The binder covers a surface of a bacterial toxin where strands carrying several aliphatic side chains are bordered by lysines, arginines and a few acidic residues. It is a 92-residue minibinder that meets this surface with four strands and their adjoining loops.

Target sequence: MEFEFDEKKSDGNKQKHGLNFYEAQILFFDNNALQLKTLTVDEERRYLLIAMLENKHWSLIFTIRELESGEGFTNKIRIISARRSRQKERDLYEKNKTDSTRIG

Starting binder sequence: MKEKMEKKKKEIEKKVKEVEKEYGITISLDFVDDDSPNYFGFEAEILQNGNSALVYYDAVKDKLEAFINIQIGQEPQVFSTVDDLLDALLNA

This is the structural model for those sequences.
Amino acid sequence: MEFEFDEKKSDGNKQKHGLNFYEAQILFFDNNALQLKTLTVDEERRYLLIAMLENKHWSLIFTIRELESGEGFTNKIRIISARRSRQKERDLYEKNKTDSTRIG
Amino acid sequence: MKEKMEKKKKEIEKKVKEVEKEYGITISLDFVDDDSPNYFGFEAEILQNGNSALVYYDAVKDKLEAFINIQIGQEPQVFSTVDDLLDALLNA
Repeated sequence: MEFEFDEKKSDGNKQKHGLNFYEAQILFFDNNALQLKTLTVDEERRYLLIAMLENKHWSLIFTIRELESGEGFTNKIRIISARRSRQKERDLYEKNKTDSTRIG
Repeated sequence: MKEKMEKKKKEIEKKVKEVEKEYGITISLDFVDDDSPNYFGFEAEILQNGNSALVYYDAVKDKLEAFINIQIGQEPQVFSTVDDLLDALLNA
């Protein structure tokens, strides 16, 4: 899994929200994370990731870019922003986590 | 297009403050800088009830696309004005 982002935006995100985009990468490894399609900007889909890190819910906006390789394509995740989750986002995360736990 | 985008952000800030004052509520507002030069996002949450919107502004079409109280598989609502968006957020 490969990541990219704008370094200046990452620094600004740390100052504003308390998480830079290096730290935000850990959110993608939450087994309970929710990934929601949002809208398409310039033919590129935006996604919302709702995930936990250190007992806090974070909401992260990203896009997926495909990279060509000699044997096919790989995906690169471009992180656009990350912030503390809103109440409805936290509720959705916890509801989905509970449903998955009951099943498995 | 940069000037239009900044004017729109200022309009959003102003109208949010007007709604806060009129209804006696607090709206948490955060702007999202997108990579695209013709789009920006913003997020708004009414702290008193948790109603929230993830919104993208398309400066070319002058339209707002919003996910109000986001759910899995939701389709966005489209608004032509900030006033209509904020009314939808209030009544969600």

All structures and binding outcomes described here are computed predictions, not measurements. Each variant is compared with the reference, the best design up to that point, which is initially the starting binder.

## Y56→V

Binder Y56, on the third strand, rests against target L39. Substituting valine leaves the predicted hold on the target looser than that of the reference. Valine keeps the L39 contact and adds target V41, but this probably does not make up for the loss of the larger side chain.

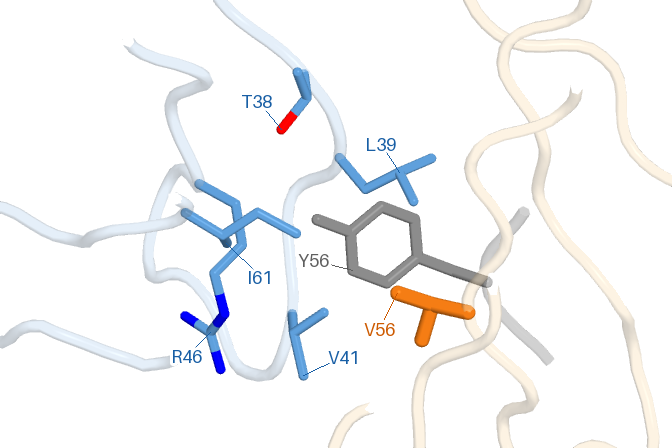
Y56→V, with the old side chain in gray, the new one in orange, and target T38, L39, V41, R46 and I61 in blue. The close-ups each come from a single predicted structure, whose polar contacts are dashed; the text goes by what most predictions agree on, which may be fewer bonds.

## Y56→F

Phenylalanine keeps the ring that lies against target L39 and removes only the hydroxyl. The substitution is predicted to strongly disfavor binding. The new ring touches target T38 and L39, while binder D35 loses its packing against target R78. The hydroxyl may matter, but the contacts do not explain so large a loss.

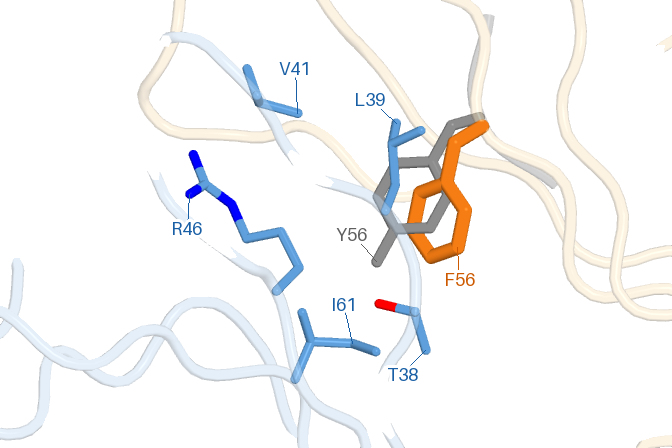
Y56→F beside target T38, L39, V41, R46 and I61.

## I70→P

Binder I70 sits in a loop and contacts target L36. Predicted binding strength for the proline variant is far lower than for the reference. Proline only grazes target L36 and L92, and hydrogen bonds to target R86 and Q87 disappear elsewhere. Its short, rigid ring probably both removes hydrophobic contact and constrains the loop.

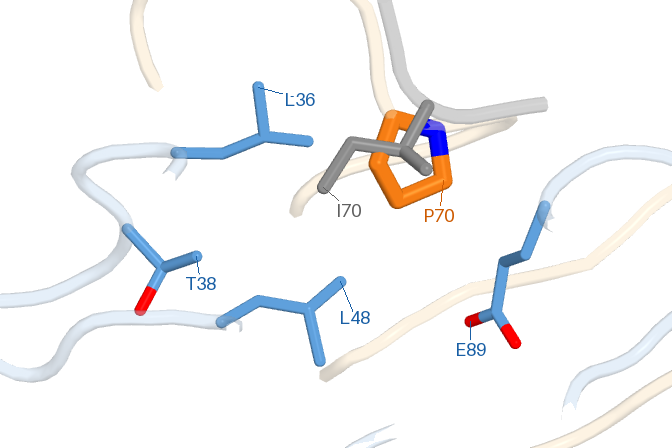
I70→P with target L36, T38, L48 and E89.

## Y56→W

Tryptophan puts a larger ring system in place of binder Y56, which contacts target L39. The binder bearing Y56→W is expected to stick to the target better than the reference. The indole spans target T38, L39, R46 and I61, and binder E65 also meets L39. Broader coverage of this strand surface likely accounts for the gain, and the variant becomes the reference.

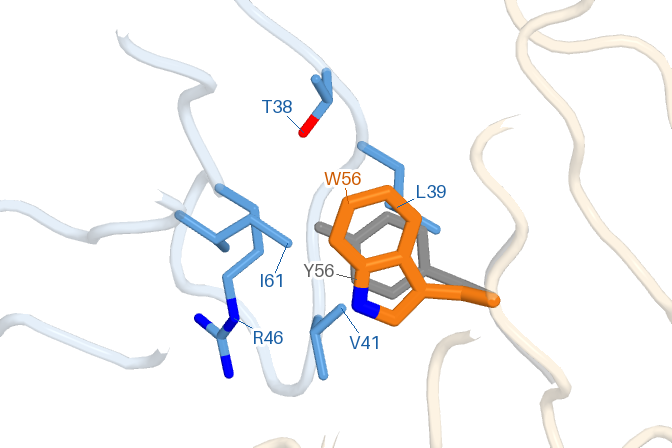
Y56→W among target T38, L39, V41, R46 and I61.

## S52→K

Binder S52, on the third strand, lies at the edge of contact with target R86 and K88. Modeling suggests that S52→K greatly loosens binding. The variant cannot be placed reliably on the target, so its contacts are unknown. A long, positive side chain may be crowded or repelled beside these basic residues.

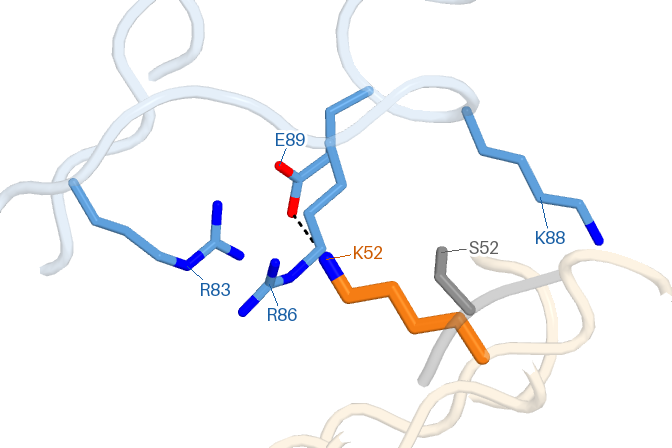
S52→K near target R83, R86, K88 and E89.

## F67→R

Binder F67, on the fourth strand, lies against target T38 and L39. Arginine here leaves the computed hold much looser. It still touches T38 and forms hydrogen bonds to the target backbone at K37 and T38, but no longer covers L39. These polar bonds appear to be a poor exchange for aromatic packing.

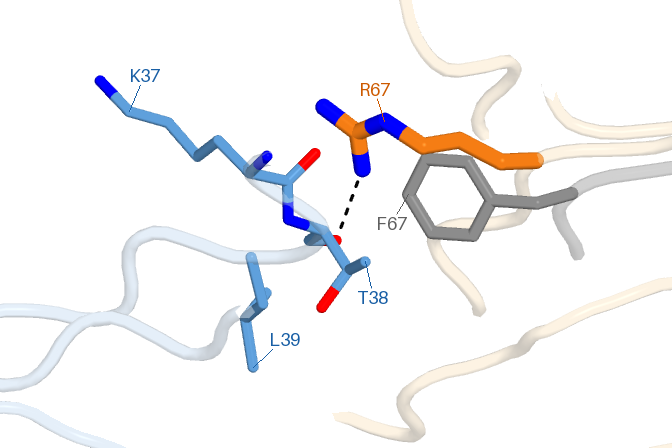
F67→R alongside target K37, T38 and L39.

## N69→D

Binder N69 is a loop residue in contact with target K88. Substituting aspartate strongly disfavors binding in the prediction. Aspartate retains the contact and adds a salt bridge to K88, while binder D35 loses its packing against target R78. The local chemistry looks suitable and does not explain the result.

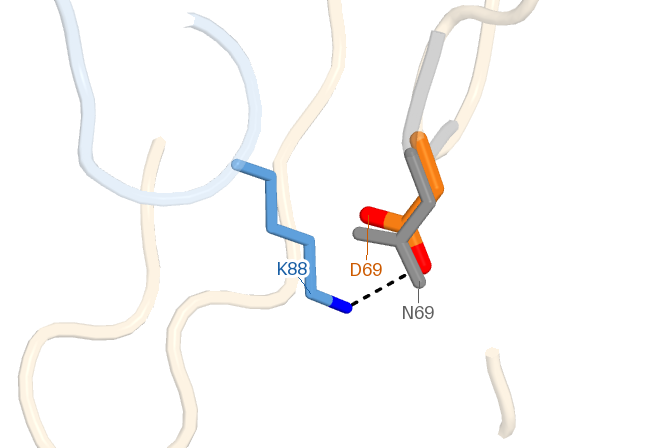
N69→D next to target K88.

## L54→Q

Binder L54, on the third strand, lightly brushes target T38, L48 and I61. Computed binding strength for the glutamine variant is lower than for the reference. Glutamine makes only marginal contact with those residues and with target R83 and E89. Its amide probably lacks a good partner in this partly hydrophobic setting.

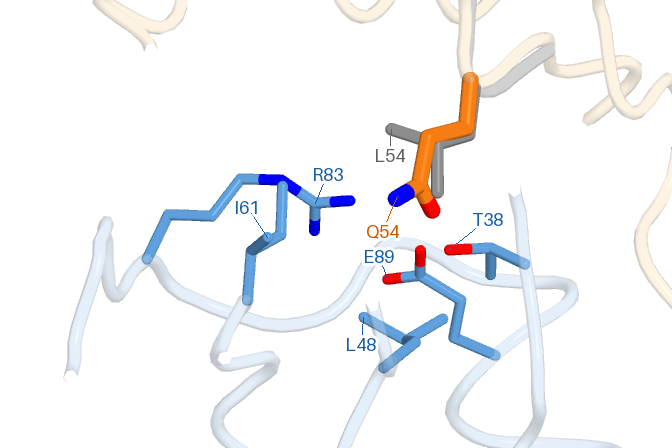
L54→Q facing target T38, L48, I61, R83 and E89.

## V32→F

In the reference, binder V32 on the first strand scarcely reaches target I61 and S81. The binder bearing V32→F is predicted to adhere better. Phenylalanine settles against S81, while binder L54 gains contact with I61 and binder P76 with target L39. The larger side chain seems to fill space that valine leaves open. The reference now carries Y56→W + V32→F.

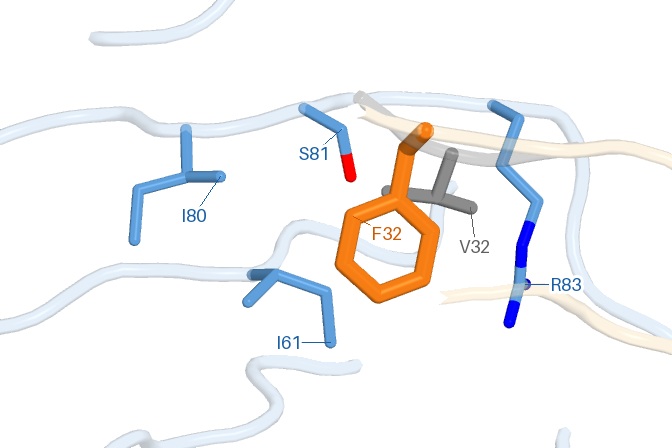
V32→F with target I61, I80, S81 and R83.

## I72→E

Binder I72, in a loop, contacts target L34 and L36. The modeled complex suggests that I72→E leaves binding about the same. Glutamate keeps L36 but loses L34, and binder F31 gains a backbone hydrogen bond to target K16. These changes may offset each other, and the reference keeps isoleucine.

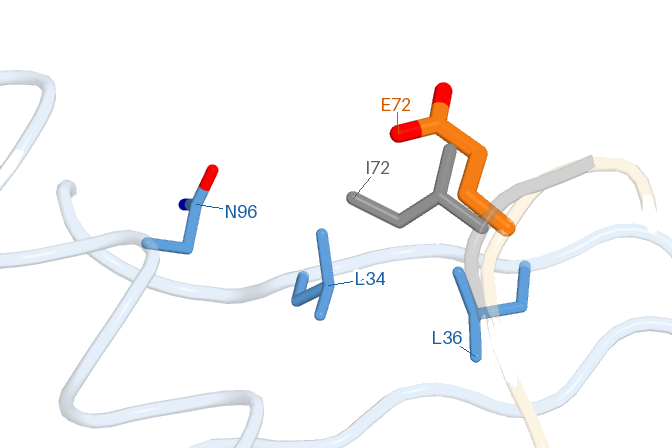
I72→E near target L34, L36 and N96.

## P76→A

Binder P76, another loop residue, touches target L39. Alanine leaves the predicted hold essentially as it was. It makes little contact with L39, which suggests that the proline contact contributes little, perhaps because binder W56 and F67 already cover that leucine. The substitution is not carried forward.

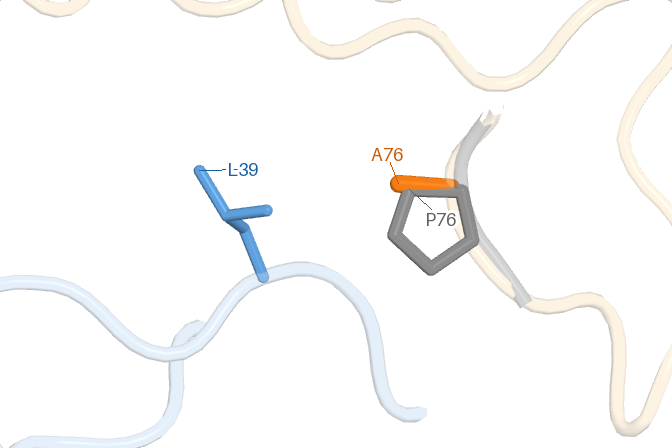
P76→A beside target L39.

## N69→D with F32 present

Binder N69 still contacts target K88 in the current reference. Here, aspartate has a roughly neutral influence on predicted binding. The salt bridge to K88 forms again, now accompanied by a hydrogen bond from binder N51 to the same lysine. The contrast with the earlier loss suggests that the effect depends on the rest of the interface. Asparagine is retained.

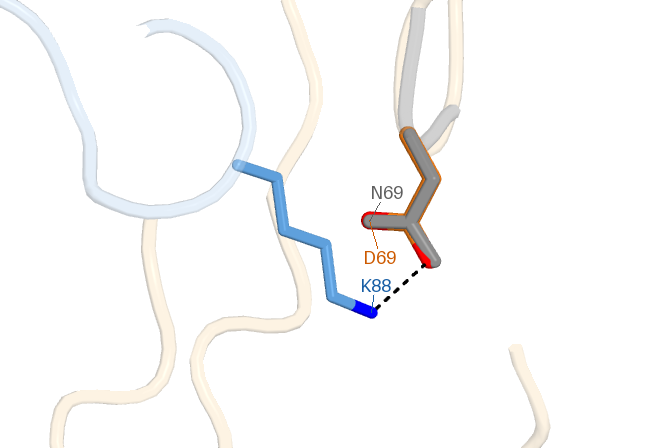
N69→D and target K88.

## W56→E

Binder W56 covers target T38, L39, R46 and I61. Modeled binding strength for the glutamate variant is lower than for the reference. Glutamate touches L39 and forms hydrogen bonds to T38 and the L39 backbone, but gives up R46 and I61. The new bonds apparently cannot replace the broad face of the indole.

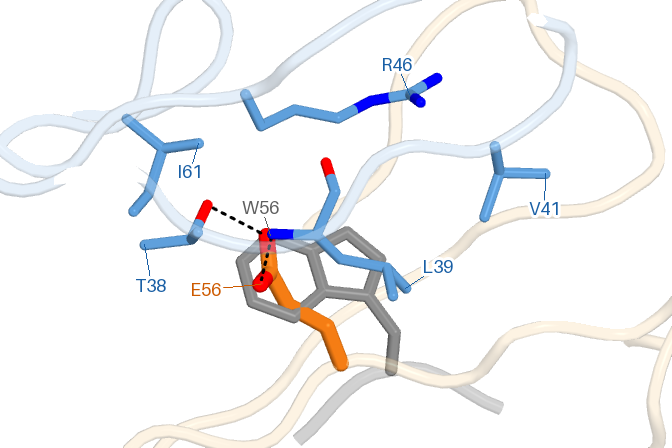
W56→E among target T38, L39, V41, R46 and I61.

## W56→I

Isoleucine substitutes a compact hydrophobic side chain for the indole spanning target T38, L39, R46 and I61. This binder is expected to stick far worse than the reference. Isoleucine contacts only target L39 and V41, and hydrogen bonds to target R86 and Q87 are lost elsewhere. Reach and shape therefore seem to matter here beyond hydrophobicity alone.

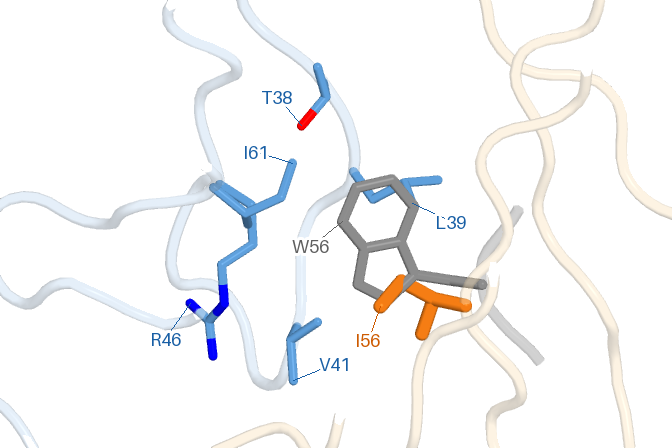
W56→I with target T38, L39, V41, R46 and I61.

## F32→Y

Binder F32 rests against target S81, and tyrosine adds a hydroxyl to its ring. The modeled complex suggests that this loosens binding. Tyrosine touches both S81 and target I61, so lost contacts do not explain the result. One possibility is the cost of burying a hydroxyl without a hydrogen-bond partner.

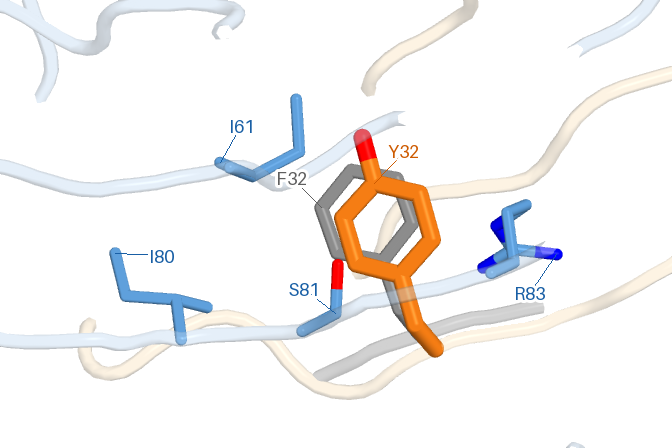
F32→Y near target I61, I80, S81 and R83.

## E43→S

Binder E43, on the second strand, lies against target R83 and R86 and forms salt bridges with both, but is also close to the negatively charged target E89. Serine leaves the predicted hold tighter than that of the reference. It keeps contact with R83 and forms hydrogen bonds to R86, including one through the backbone.

Nearby, binder S28 gains a backbone hydrogen bond to R86, and binder F31 gains one to target K16. Binder D30 trades its R86 salt bridge for a hydrogen bond to target H17. Relief of repulsion from E89 and this rearranged network may both contribute. The substitution is carried forward.

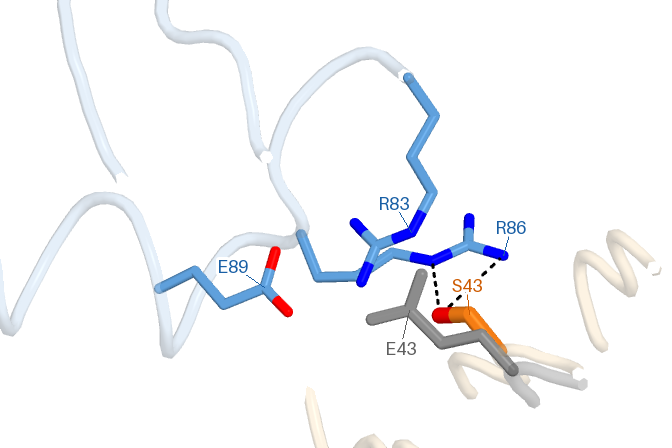
E43→S with target R83, R86 and E89.

## The resulting design and the preferences of the target

The best design carries Y56→W + V32→F + E43→S. It is predicted to bind far better than the starting binder, and its interface is modeled with confidence.

Final binder sequence: MKEKMEKKKKEIEKKVKEVEKEYGITISLDFFDDDSPNYFGFSAEILQNGNSALVWYDAVKDKLEAFINIQIGQEPQVFSTVDDLLDALLNA

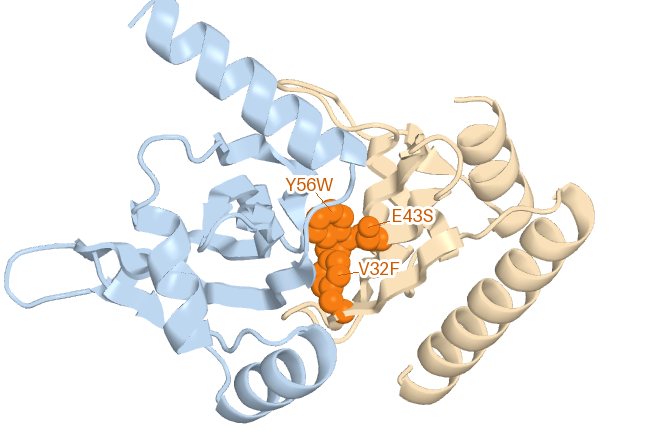
The final complex, with the target in pale blue, the binder in pale orange, and the side chains that differ from the start as orange spheres.

The predictions favor broad hydrophobic coverage of the target's strands. Binder position 56 does best with tryptophan, the only residue tested there that contacts target R46 and I61. Position 32 favors phenylalanine over valine or tyrosine, ending up against target I61, I80 and S81. Binder F67 over target T38 and L39, binder I70 against target L36, and binder L54 beside target I61 are each preferred to the alternative tested. Binder positions 72 and 76 appear more tolerant.

Along the basic border, the predictions favor serine at binder positions 43 and 52, near target R86. Salt bridges from binder D34 to target R46, D35 to target K9 and R78, and E45 to target R86 appear in both the starting and final models, although no variant tests them directly.

The predictions argue against lysine at binder position 52, proline at 70, and the polar replacements tested at 54, 56 and 67. Opposite charge alone is an unreliable guide on this surface: adding a salt bridge at position 69 brings no predicted gain, and serine outperforms a salt-bridging glutamate at position 43.